A phenylalanine on a helix of cytochrome c, from Bacteria candidate phyla, sits amid the aromatic side chains of a nanobody. Around it, the target offers a mixture of nonpolar surfaces, asparagines and exposed backbone. All structures and outcomes here come from predicting complexes and assessing their interfaces, with nothing measured.

Target sequence: MRGSGGRRAVTRRGAVAGRLLVLLVAALASDGAGADATAQSQIARGRALYVQYCFACHLPGSVGPELTREVLAGMGTARNLFNFIRTAMPQNAPGSLTDQEYWDILAHMLVEAGLLPAEMRPGPETADSIRLAP

Starting nanobody: QVQLVESGGGLVQPGGSLRLSCAASRSISSSNYVGWYRQAPGKERESVASHYVGIGTFYADSVKGRFTISRDNAKNTVYLQMNSLKPEDTAVYYCTTFNFSTGEASWGQGTQVTVSS

Predicted complex (target, then binder):
Amino acid sequence: MRGSGGRRAVTRRGAVAGRLLVLLVAALASDGAGADATAQSQIARGRALYVQYCFACHLPGSVGPELTREVLAGMGTARNLFNFIRTAMPQNAPGSLTDQEYWDILAHMLVEAGLLPAEMRPGPETADSIRLAP
Amino acid sequence: QVQLVESGGGLVQPGGSLRLSCAASRSISSSNYVGWYRQAPGKERESVASHYVGIGTFYADSVKGRFTISRDNAKNTVYLQMNSLKPEDTAVYYCTTFNFSTGEASWGQGTQVTVSS
Repeated sequence: MRGSGGRRAVTRRGAVAGRLLVLLVAALASDGAGADATAQSQIARGRALYVQYCFACHLPGSVGPELTREVLAGMGTARNLFNFIRTAMPQNAPGSLTDQEYWDILAHMLVEAGLLPAEMRPGPETADSIRLAP
Repeated sequence: QVQLVESGGGLVQPGGSLRLSCAASRSISSSNYVGWYRQAPGKERESVASHYVGIGTFYADSVKGRFTISRDNAKNTVYLQMNSLKPEDTAVYYCTTFNFSTGEASWGQGTQVTVSS
């Protein structure tokens, strides 16, 4: 006995429309998400490294300066900031991280301070062109 | 390139004092950062004292209250006054300067401090 016409019609329309919308959204986001995801991955790695190696010393009143926008902007360029932290930080083991780990930390610090757009990736090729202006 | 030469290290008894000097080959008045680091045998180098122009002076917890960093721009010299010395302060001490506007960094060759009875 076929009595429920509404169940049959709703199921077929809902399933087709939902699948098409999901596929279209995924396709539109793939290229842009890849580039932004790489920059966001760098920032996320930098935050984890910053928490592990830097955070405790750079809290207010701790053994290092608070890393404000003004302090970081005073470094001039991402190159200058990288050169300083690579040779002088962390305080208990200066120069102990890899160059990439220092770039990752730098990305976190500059984005958190509002000195770098989150989609930019600081590194050797961009270091001199990233100006740290207030 | 600024050349840095440390002096004033030596052998001292526990509770004693030393003053380290770091002579620069040219003006350090434009250096935004001066610091002292130390390295004990078999250990990684660590920061002991730091001065950031316009920000403040910072010390490792292990030396806070006993050590004082200072600088004399007219003499192109950085100092570390070390009081109440302990055997744990035994290390080679290194001076450093950094100019954040130019990216110029300098490190000294170090001076030995030995605290022993």

Numbering runs sequentially along each chain, without an antibody scheme. That phenylalanine is target Phe84, and the binder meets it with Tyr33 from CDR1, Tyr52 from CDR2, and Phe98 and Phe100 from CDR3. Each round is compared with the baseline, the best design so far.

## Round 1: Y52F and F58L

With Y52F and F58L, both in CDR2, the modelled interface deteriorates. In the baseline, binder Tyr52 rests against target Pro65 and Phe84, while binder Phe58 covers the target loop from Val63 to Pro65. The variant has no reliable pose, and the effects of losing a hydroxyl and a ring cannot be separated here.

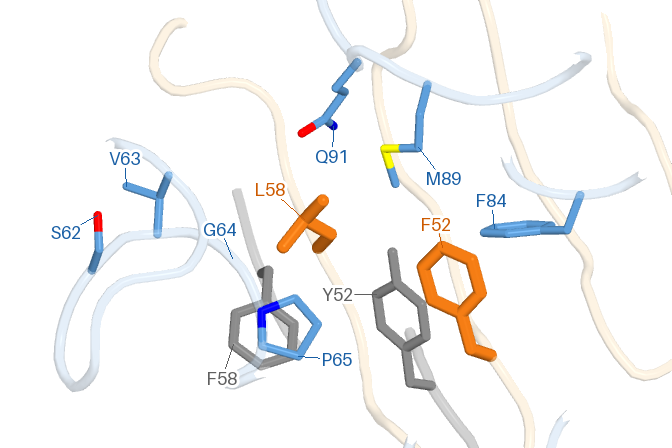
Y52F and F58L near target Val63, Pro65 and Phe84, with old side chains gray, new ones orange and target residues blue. These views use one predicted model apiece and draw its polar contacts as dashes; a bond that most other predictions lack is treated as absent in the text.

## Round 2: Y59K and F100I

Pairing Y59K with F100I makes the modelled interface worse. Binder Tyr59 in CDR2 only grazes target Val63, whereas binder Phe100 lies against target Met75 and Phe84. Losing that ring may be the greater disturbance, but the variant's placement is uncertain and neither substitution is tested alone.

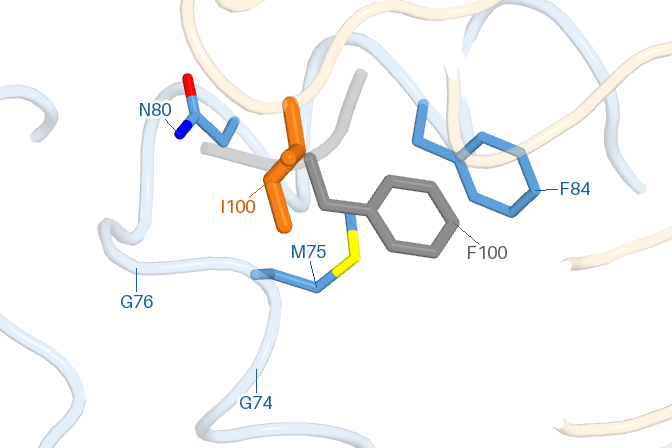
F100I beside target Met75, Asn80 and Phe84.

## Round 3: T102N

T102N in CDR3 leaves the modelled interface about level. Threonine and asparagine both merely brush target Asn80, as might be expected at a peripheral position. Binder Gly103 gains a backbone hydrogen bond to that residue without clear benefit, so the baseline stays.

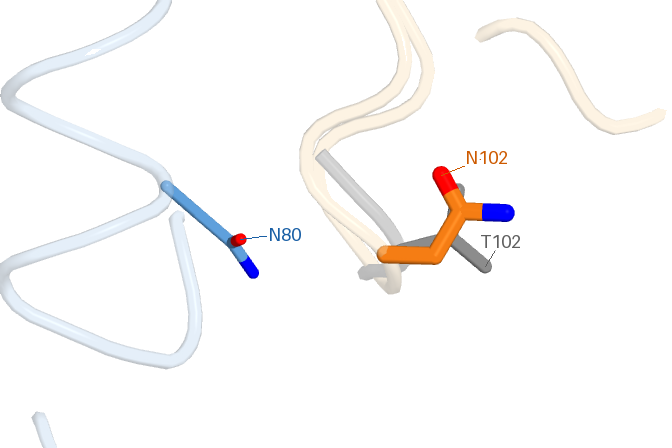
T102N next to target Asn80.

## Round 4: I55V

After I55V in CDR2, the modelled interface deteriorates. Binder Ile55 touches Val71 on a target helix, and valine offers similar chemistry with one carbon fewer. The extra reach may matter, although there is no dependable pose to confirm a gap.

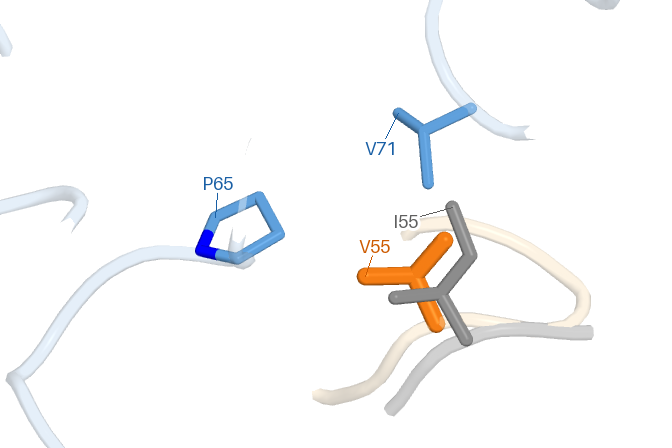
I55V with target Pro65 and Val71.

## Round 5: F58I and S101R

F58I and S101R together yield a poorer modelled interface. Isoleucine replaces the flat ring lying over target Val63, Gly64 and Pro65. Arginine adds bulk and charge in CDR3, where the backbone of binder Ser101 hydrogen-bonds to target Asn80. Either could explain why the variant cannot be placed reliably.

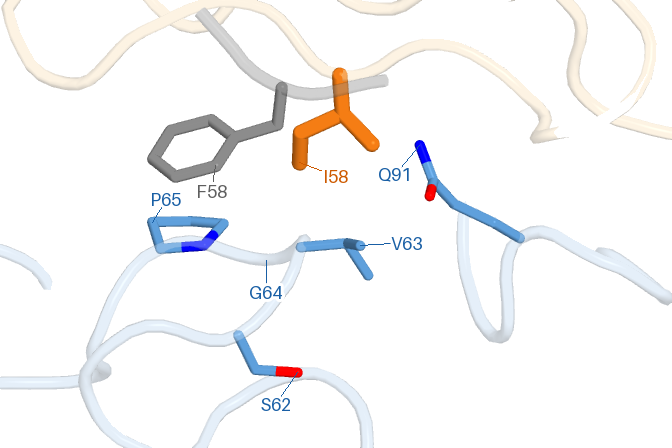
F58I at target Val63, Gly64 and Pro65.

## Round 6: Y52I and F98Q

When Y52I is combined with F98Q, the modelled interface deteriorates. Both original rings touch target Phe84, and binder Phe98 also meets target Asn83. The new contacts are unresolved, but a branched aliphatic group and a polar amide plausibly enclose Phe84 less well.

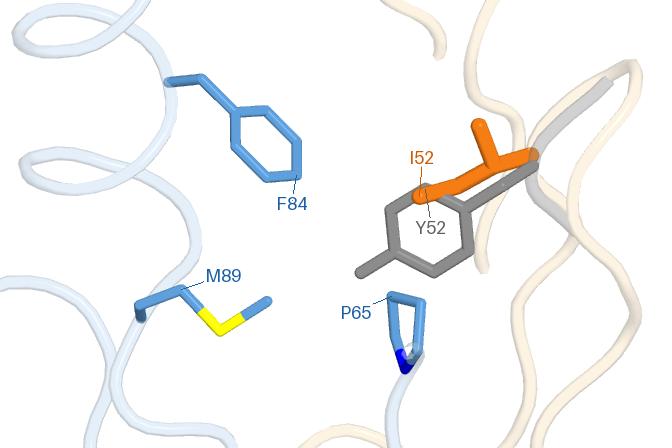
Y52I, laid onto the earlier design's pose, near target Pro65, Phe84 and Met89.

## Round 7: Y52H and F98Y

Y52H with F98Y sets the modelled interface back. These neighbours of target Phe84 remain aromatic, yet no convincing pose emerges. Histidine is smaller than tyrosine, and tyrosine adds a hydroxyl to phenylalanine, so ring size or polarity may matter at one or both positions.

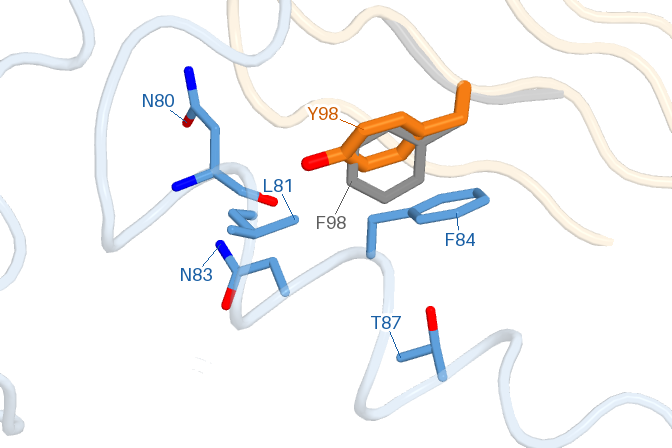
F98Y, overlaid on the earlier design's pose, beside target Asn83, Phe84 and Thr87.

## Round 8: F58L

On its own, F58L causes the modelled interface to deteriorate. This isolates a substitution from round 1, and the pose is again uncertain. Target Gly64 has no side chain, so the exposed backbone between Val63 and Pro65 probably suits a broad ring better than a branched leucine.

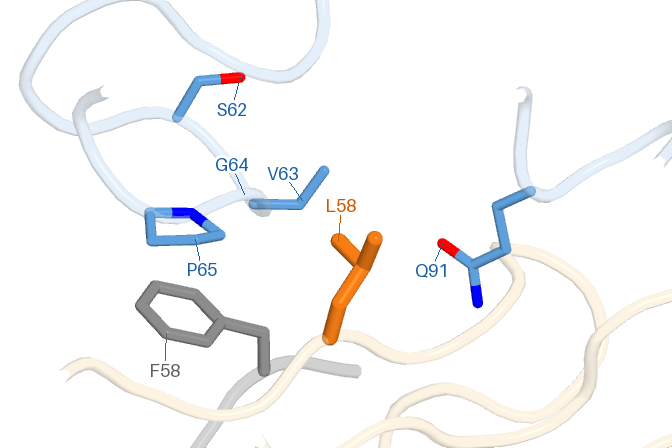
F58L against target Val63, Gly64 and Pro65.

## Round 9: F100M and S101I

F100M and S101I worsen the modelled interface. In the baseline, both binder positions hydrogen-bond to target Asn80 through their backbones. Such bonds can survive a side-chain change if the loop keeps its shape. Flexible methionine or branched isoleucine might disturb that shape, though the variant's geometry is too uncertain to tell.

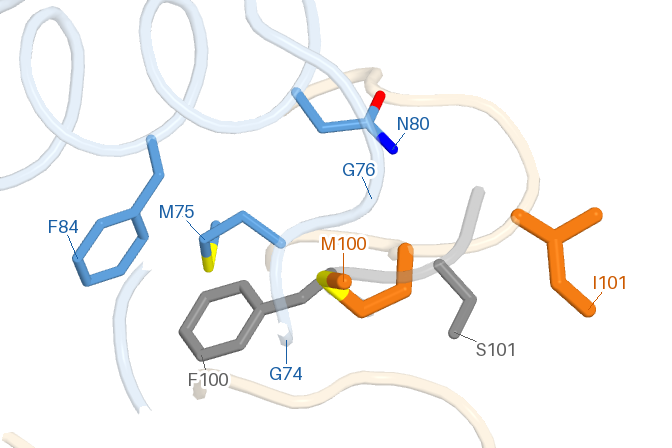
F100M and S101I near target Met75, Asn80 and Phe84.

## Round 10: S50I

With S50I in CDR2, the modelled interface declines. Binder Ser50 makes only glancing contact with target Gln91, which does little to explain the result. The variant lacks a trustworthy pose, perhaps because there is no room for a larger, nonpolar group.

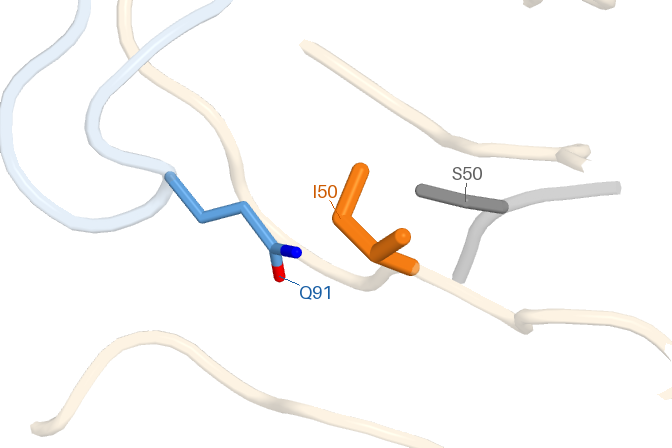
S50I beside target Gln91.

## Round 11: F100R and T102R

With F100R and T102R in CDR3, the modelled interface improves. Binder Arg100 gives up the ring's contact with target Phe84, keeps the packing on Met75 and the backbone bond to Asn80, and adds a hydrogen bond to the backbone of Gly74. Arginine seems suited to this spot because its long stem can cover methionine while its tip reaches a carbonyl. Binder Arg102 has no lasting target contact.

Elsewhere, binder Phe98 picks up target Met75 and Asn80, binder Arg45 meets target Pro94, and binder Glu46 leaves target Asn92. The contacts point toward Arg100, but its contribution is not isolated. Both substitutions enter the baseline.

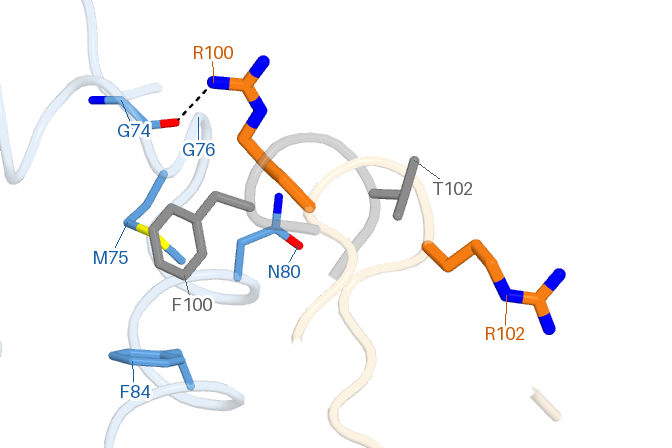
F100R and T102R with target Gly74, Met75, Asn80 and Phe84.

## Round 12: Y52D

Y52D makes the modelled interface deteriorate sharply, leaving no credible pose. A short, charged side chain replaces the ring against target Pro65 and Phe84. This probably sacrifices packing while placing a carboxylate where nonpolar neighbours cannot compensate for its lost water.

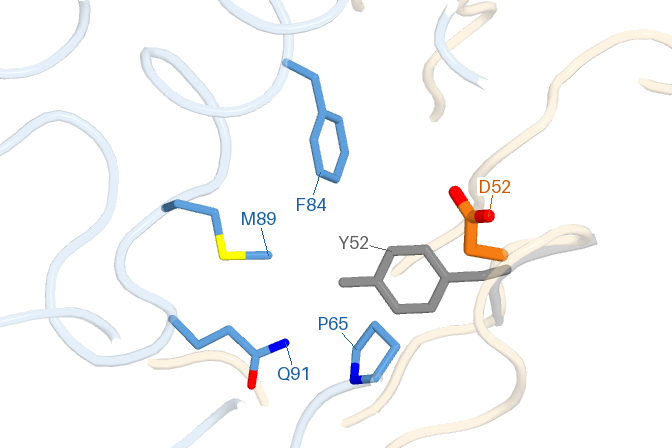
Y52D, laid onto the earlier design's pose, near target Pro65 and Phe84.

## Round 13: Y33F

Following Y33F in CDR1, the modelled interface improves. The ring sits against target Phe84 before and after, suggesting that the hydroxyl is unnecessary and perhaps costly to bury. Binder Glu44 also regains a contact with target Ala93 seen in the starting design. Phe33 is carried forward.

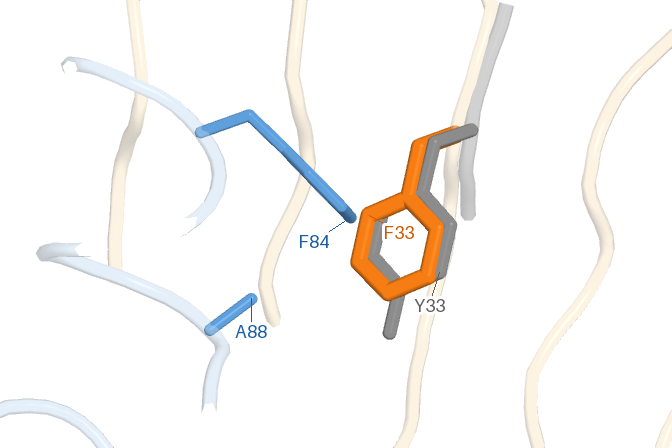
Y33F beside target Phe84 and Ala88.

## Round 14: G103S

G103S in CDR3 improves the modelled interface and joins the baseline. By this stage, binder Gly103 has a backbone hydrogen bond to target Asn83. Serine preserves it and adds side-chain bonds to target Asn80 and Asn83. A hydroxyl can both donate and accept, which suits these amides and apparently outweighs the lost packing of binder Tyr37 on target Ala88.

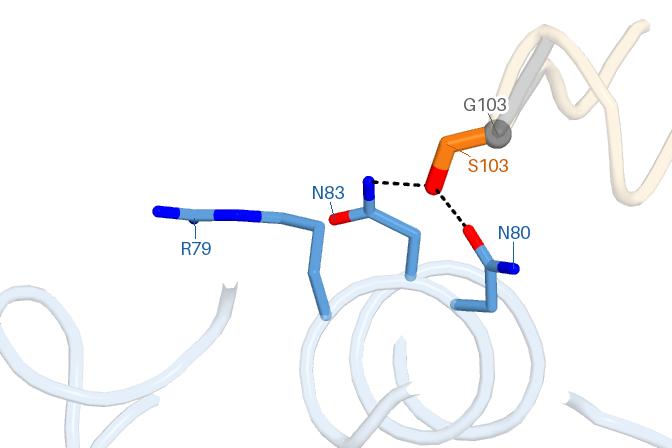
G103S with target Arg79, Asn80 and Asn83.

## Round 15: Y52A

Y52A brings a large deterioration in the modelled interface. A methyl group is unlikely to span target Pro65 and Phe84 as tyrosine does, and the binder's placement becomes unreliable. Since alanine is uncharged, lost packing may also explain much of the aspartate result.

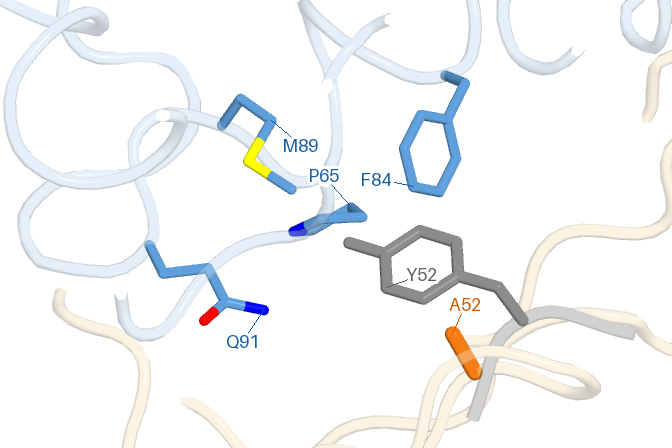
Y52A near target Pro65, Phe84 and Met89.

## Round 16: S103V

Under S103V, the modelled interface deteriorates markedly. Valine lacks the hydroxyl that bonds to target Asn80 and Asn83, and no firm pose is found. Because glycine is tolerated here without a hydroxyl, crowding by the branched side chain probably contributes too.

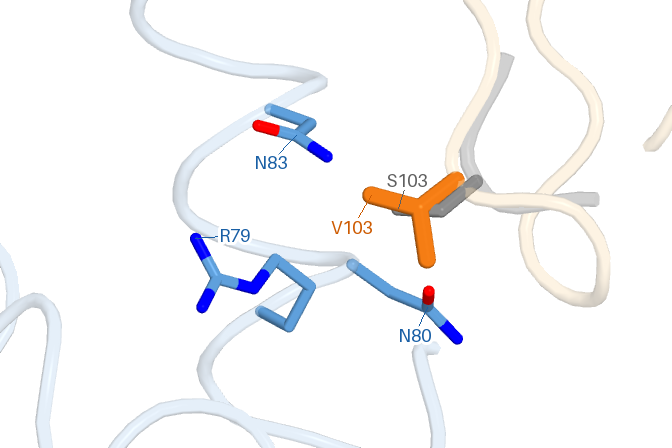
S103V, overlaid on the earlier design's pose, beside target Asn80 and Asn83.

## Round 17: F58L and A105T

F58L plus A105T leaves the modelled interface far worse, with no settled pose. Leucine again removes the ring from the target's Val63 to Pro65 loop, while threonine enlarges the CDR3 residue touching target Thr87. F58L is unfavorable alone in round 8, so the effect of A105T remains unknown.

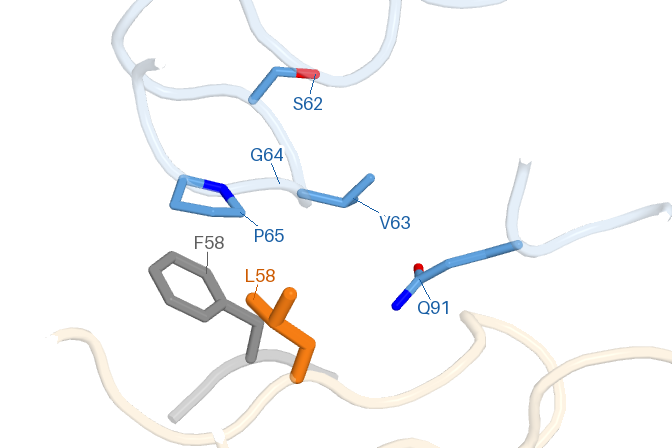
F58L alongside target Val63, Gly64 and Pro65.

## What this target wants

The best design carries Y33F, F100R, T102R and G103S. Its interface is predicted with confidence and is far better than the starting model's.

Final nanobody: QVQLVESGGGLVQPGGSLRLSCAASRSISSSNFVGWYRQAPGKERESVASHYVGIGTFYADSVKGRFTISRDNAKNTVYLQMNSLKPEDTAVYYCTTFNRSRSEASWGQGTQVTVSS

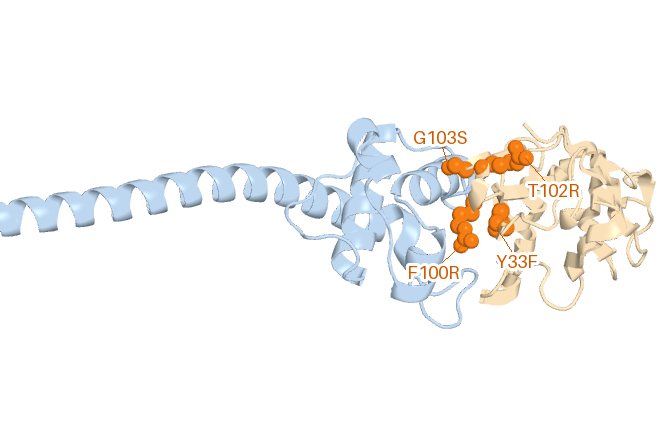
The whole final complex, with the target pale blue, the binder pale orange and side chains that differ from the start as orange spheres.

The predictions favor aromatic rings around target Phe84, supplied by binder Phe33, Tyr52 and Phe98. Nearby, they favor the flat face of binder Phe58 over the target's Val63 to Pro65 loop and the full length of binder Ile55 against target Val71.

In CDR3, they favor Arg100 reaching across target Met75 to the Gly74 backbone, tested only alongside Arg102, and a small, polar Ser103 bonding to target Asn80 and Asn83. The binder's framework also takes part, though it is never varied: Tyr37 and Ser47 bond to the backbones of target Ala88 and Gln91, while binder Arg45 and Trp107 rest on target Pro94.

The models argue against shrinking binder positions 52 or 55, trading the ring at 58 for an aliphatic side chain, and putting branched, nonpolar groups at 50 or 103.